The target is a STAS domain-containing protein from Paraglaciecola.

Target sequence: MCITFTHEVDKANKLLICEVKGLVETSLDAEHLLKNVVKLAGKGQVKNVVVDVTELSIGYSSMHMANLMLTMQNEGWLVDIKIARIVEPKDNAQNLVGEMAEKYNLPIKNFDNRSDALIWLLFNK

Starting minibinder sequence: LKLTKEDIEEIKKYKRVIAFWARKVANGSGSSRWWTLDDLARIQAKFKKALKEIVKERKKDEAKNN

All structures and outcomes here are computed rather than measured, with each effect judged by comparing predicted interfaces.

## Mutant 1

Problem: If I to L at position 43, in the binder's second helix, were made, would the binder lose grip on the target?

Solution: No, its predicted grip stays about the same. Neither the start nor this mutant can be placed reliably on the target, so contacts offer no explanation. The start remains the working design.

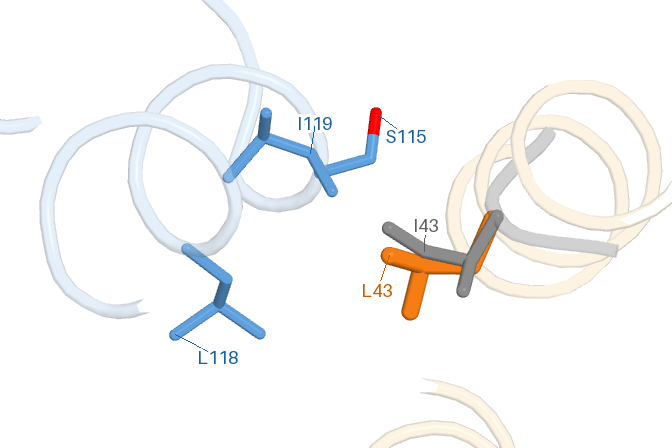
I to L at position 43, with the old side chain gray, the new one orange, and target S115, L118 and I119 blue. These views use one predicted model apiece and draw its polar contacts as dashes; the text goes by what most predictions agree on, which may be fewer bonds.

## Mutant 2

Problem: Explain what K to Q at position 46, in the second helix, does to binding.

Solution: Predicted binding is essentially unchanged. The neutral glutamine rests against target I119, but the working design has no dependable placement for comparison. The mutation is not kept.

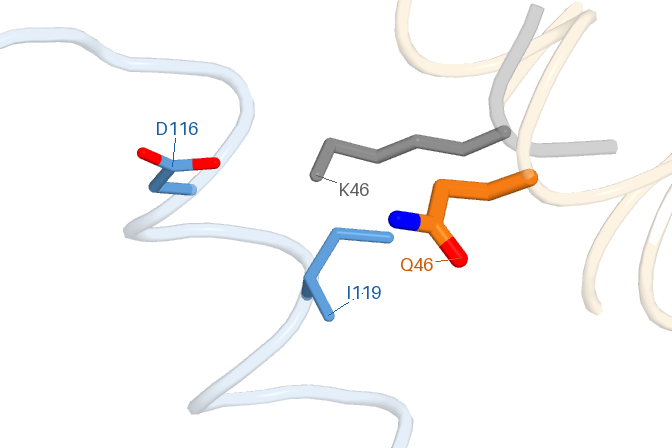
K to Q at position 46, with target D116 and I119.

## Mutant 3

Problem: Does K to L at position 13, in the first helix, compromise recognition of the target?

Solution: Yes, predicted recognition is compromised. Leucine removes a positive charge and shortens the side chain, but with both placements uncertain, no particular contact can be blamed. The binder keeps K13.

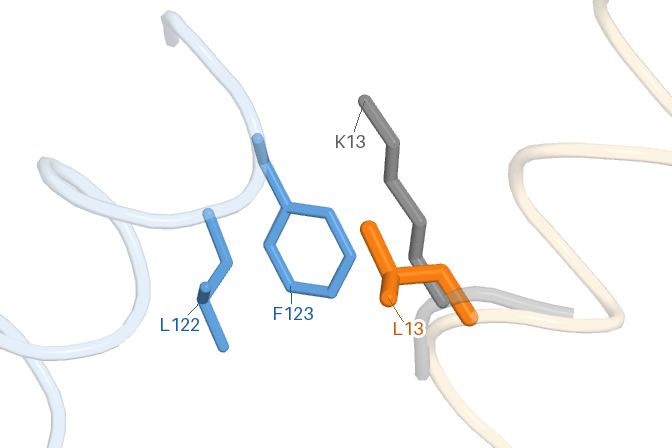
K to L at position 13, with target L122 and F123.

## Mutant 4

Problem: Would R to H at position 23, in the first helix, loosen the binder's grip?

Solution: No, the modelled grip is about the same. Neither version settles into a trustworthy arrangement on the target, so this says little about what the position prefers. The binder keeps R23.

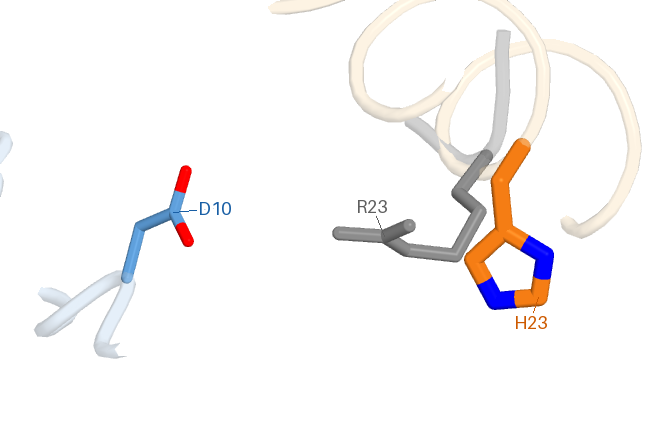
R to H at position 23, with target D10.

## Mutant 5

Problem: Explain what K to H at position 46, in the second helix, does to binding.

Solution: It leaves predicted binding much as it was. Histidine hydrogen-bonds to target D116 and lies against target I119, yet these contacts bring no clear advantage over the uncertainly placed start, which remains the working design.

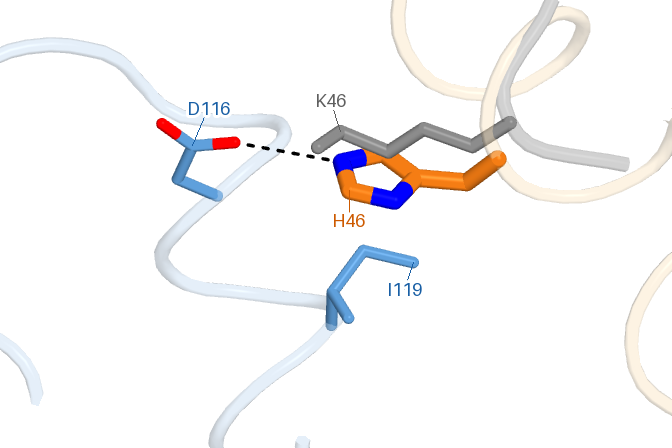
K to H at position 46, with target D116 and I119.

## Mutant 6

Problem: Does I to F at position 43, in the second helix, compromise recognition?

Solution: No, predicted recognition improves greatly. With isoleucine the binder has no reliable placement. Phenylalanine lies against S115, I119 and F123 along a target helix, and its backbone hydrogen-bonds to target S115. Since leucine makes little difference here, hydrophobicity alone seems insufficient, and the ring's reach and flat face probably matter. This becomes the working design.

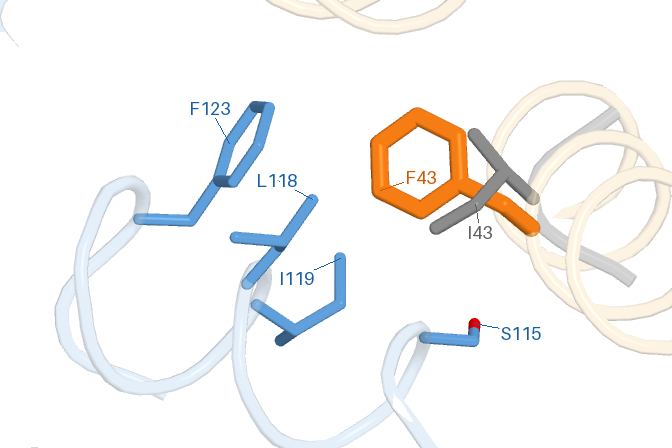
I to F at position 43, with target S115, L118, I119 and F123.

## Mutant 7

Problem: With W to Y at position 35, in the loop between its helices, would the binder lose grip?

Solution: Yes, its grip is predicted to loosen. Tryptophan covers target I17, R114 and L118, whereas tyrosine hydrogen-bonds to target E8. Elsewhere, binder R33 and D39 gain polar contacts with target R114, and binder W34 meets target V50, but binder K13 and W21 lose their packing against target L122 and S115, respectively. The gains apparently cannot replace the lost packing, and the binder keeps W35.

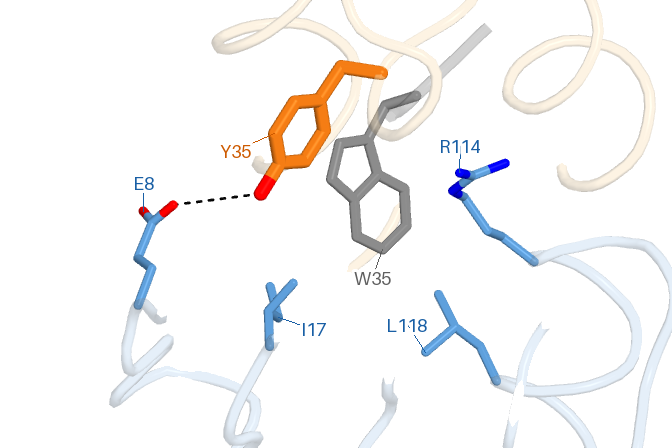
W to Y at position 35, with target E8, I17, R114 and L118.

## Mutant 8

Problem: Explain what V to N at position 17, in the first helix, does to binding.

Solution: It severely impairs predicted binding. Valine only grazes target N13, L118 and L122, yet with asparagine the binder's placement becomes uncertain. A polar amide may be poorly tolerated beside leucine side chains, which offer it no hydrogen bonds. Valine stays.

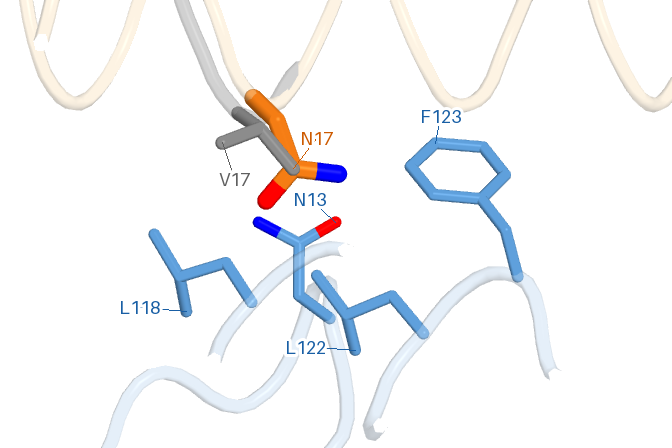
V to N at position 17, with target N13, L118, L122 and F123.

## Mutant 9

Problem: Does R to V at position 16, in the first helix, compromise recognition?

Solution: Yes, modelled recognition suffers. Arginine touches target A12 and hydrogen-bonds to its backbone, while its own backbone bonds to target N13. Valine retains only the packing against A12, and binder K13 stops packing against target L122. The lost hydrogen bonds plausibly contribute, and arginine stays.

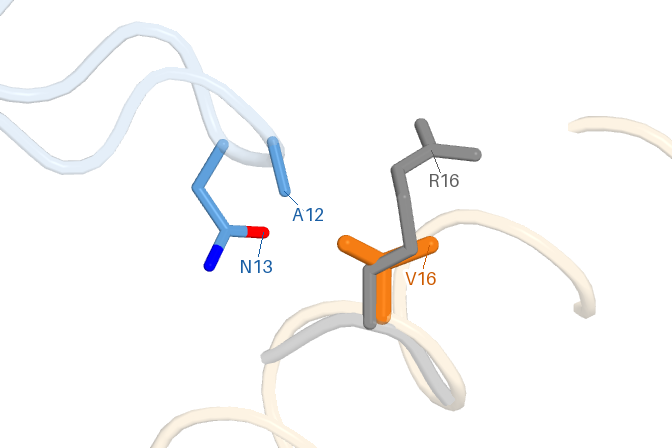
R to V at position 16, with target A12 and N13.

## Mutant 10

Problem: Would D to I at position 39, in the second helix, cost the binder some grip?

Solution: Yes, its predicted grip loosens sharply. Aspartate only brushes target N113, R114 and S115, but the isoleucine mutant cannot be positioned with confidence. A small acidic residue probably suits this polar, positively charged patch better than a branched hydrocarbon. Aspartate stays.

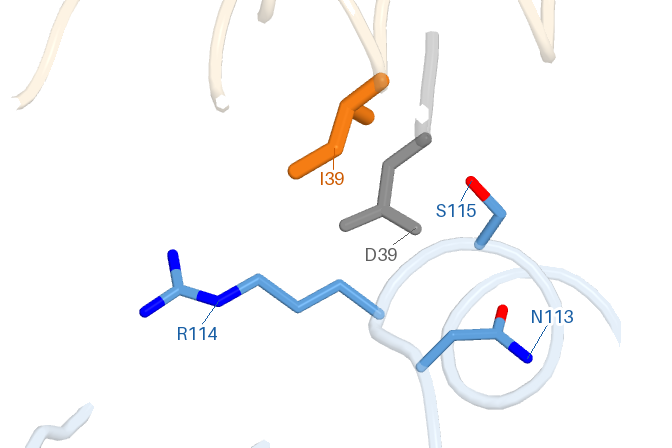
D to I at position 39, with target N113, R114 and S115.

## Mutant 11

Problem: Explain what K to F at position 13, in the first helix, does to binding.

Solution: It greatly impairs computed binding. Lysine lies along target L122 and F123 and hydrogen-bonds to the backbone of L122, whereas phenylalanine leaves no dependable complex. Leucine also fares worse here, suggesting that the position needs a flexible chain with a hydrogen-bonding tip. Lysine stays.

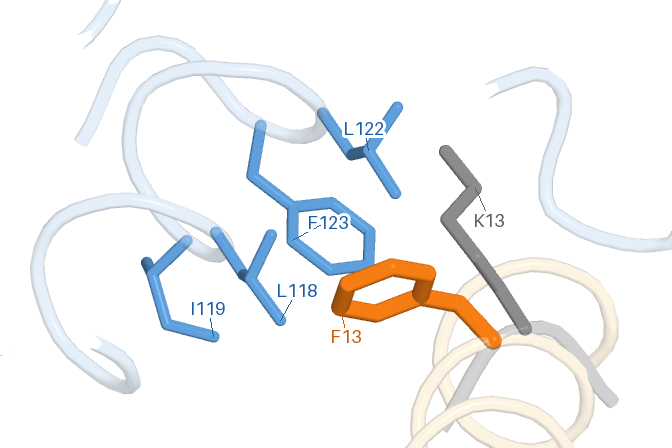
K to F at position 13, with target L118, I119, L122 and F123.

## Mutant 12

Problem: With binder F43 now present, does K to H at position 46 compromise recognition?

Solution: No, predicted recognition improves. Lysine contacts target S115, D116 and I119, forming a salt bridge with D116. Histidine instead hydrogen-bonds to D116 and still rests on I119. The same mutation makes little difference in mutant 5, so its compact ring may help only once binder F43, a helical turn away, anchors the helix. This becomes the working design.

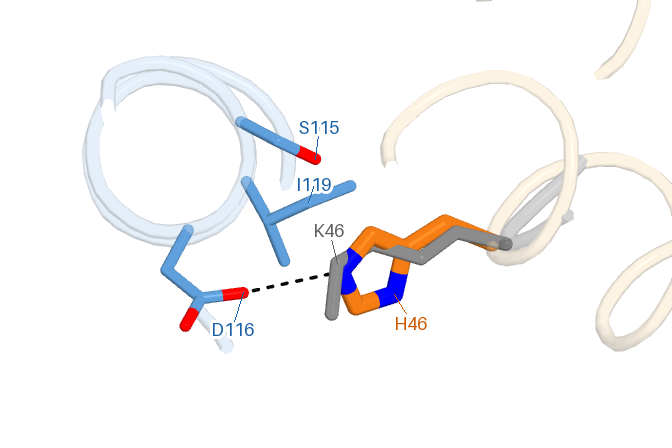
K to H at position 46, with target S115, D116 and I119.

## Mutant 13

Problem: If R to F at position 16, in the first helix, were made, would the binder lose grip?

Solution: Yes, its modelled grip weakens greatly. The ring leans on target A12 and N13, but the backbone hydrogen bond to N13 disappears. Binder F20 also loses its packing with target I17, as does binder W35 with target R114, hinting that the rigid ring shifts the binder. Arginine is retained.

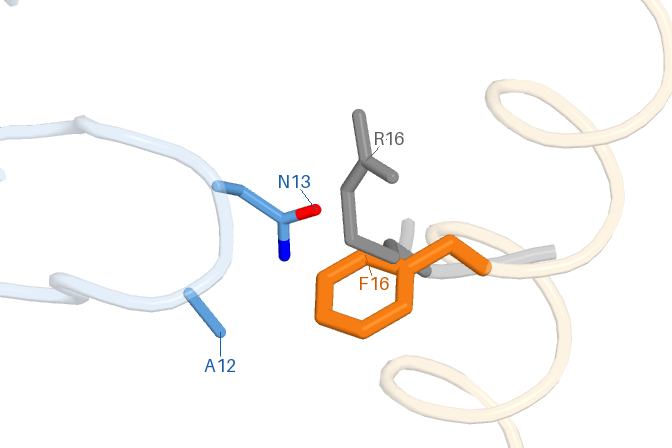
R to F at position 16, with target A12 and N13.

## Mutant 14

Problem: Explain what W to I at position 21, in the first helix, does to binding.

Solution: It enhances predicted binding. Tryptophan spans target R114, S115 and L118, while isoleucine meets only L118. However, binder V17, F20 and D39 gain packing with target F123, L15 and R114, respectively, although binder E10 and W35 lose theirs with target F123 and I17. The smaller side chain may let its neighbours settle more snugly. This becomes the working design.

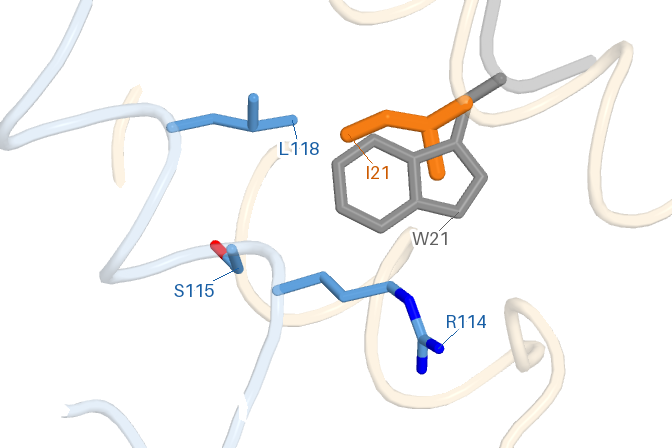
W to I at position 21, with target R114, S115 and L118.

## Mutant 15

Problem: Does W to K at position 34, in the binder's loop, compromise recognition?

Solution: No, predicted recognition is essentially unaffected. Tryptophan hardly reaches target R114. Lysine hydrogen-bonds to that residue through its own backbone, but binder D39 loses its salt bridge to it, so gain and loss may cancel. The mutation is not kept.

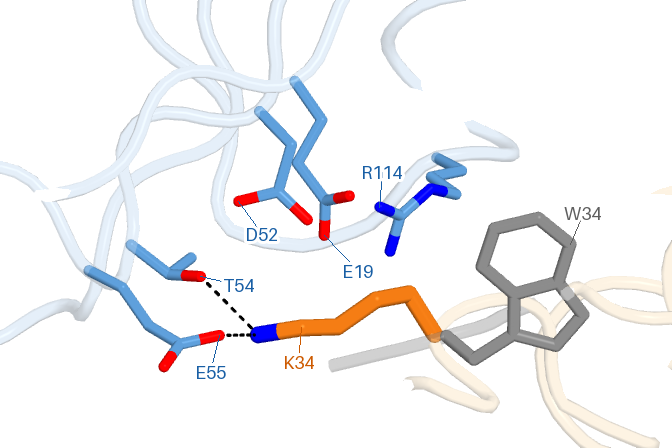
W to K at position 34, with target E19, D52, T54, E55 and R114.

## Mutant 16

Problem: Would E to L at position 10, in the first helix, loosen the binder's grip?

Solution: No, its expected grip stays about the same. Glutamate forms a salt bridge with target K125, whereas leucine sits against target F123, apparently an even exchange. The working design keeps glutamate.

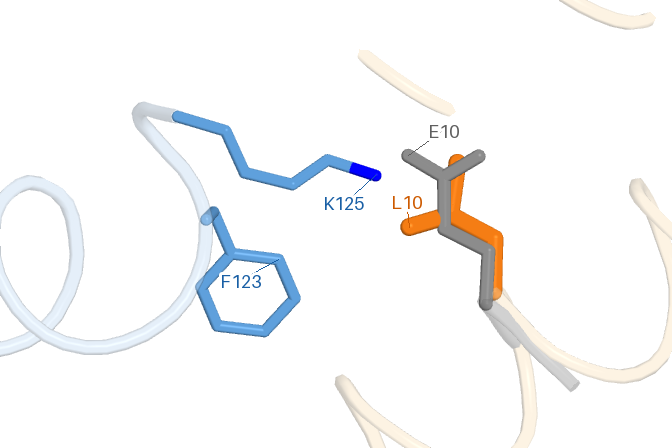
E to L at position 10, with target F123 and K125.

## What the predictions favor

The best design overall carries I to F at position 43, K to H at position 46 and W to I at position 21. It is predicted to bind far better than the start, with a confidently modelled interface.

Final sequence: LKLTKEDIEEIKKYKRVIAFIARKVANGSGSSRWWTLDDLARFQAHFKKALKEIVKERKKDEAKNN

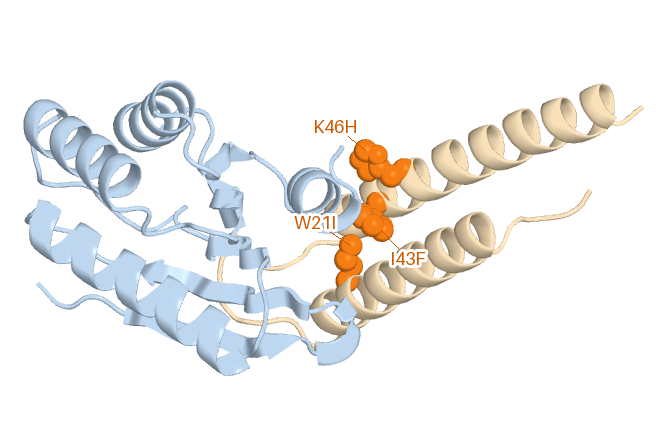
The final complex, with the target pale blue, the binder pale orange and side chains that differ from the start as orange spheres.

The predictions favor a binder that covers the target helix running from R114 to F123. On the binder's second helix, this calls for an aromatic ring at 43 against target I119 and F123, accompanied by histidine at 46 to reach target D116, and a small acidic residue at 39 beside target R114. In the loop, tryptophan at 35 supplies broad packing against target R114 and L118.

On the binder's first helix, the predictions favor compact hydrophobic side chains at 17 and 21, and long, flexible, basic ones at 13 and 16. Binder F20 covers target L15 and I17, and binder R23 and K24 pair with target D10 and E8, though the value of these contacts is not isolated. Binder positions 10 and 34 tolerate the alternatives tried.

The changes to avoid, on these predictions, are hydrophobic replacements at binder positions 13, 16 and 39, a polar amide at 17, and tyrosine at 35. Even lightly touching positions appear to need chemistry that matches the target surface facing them.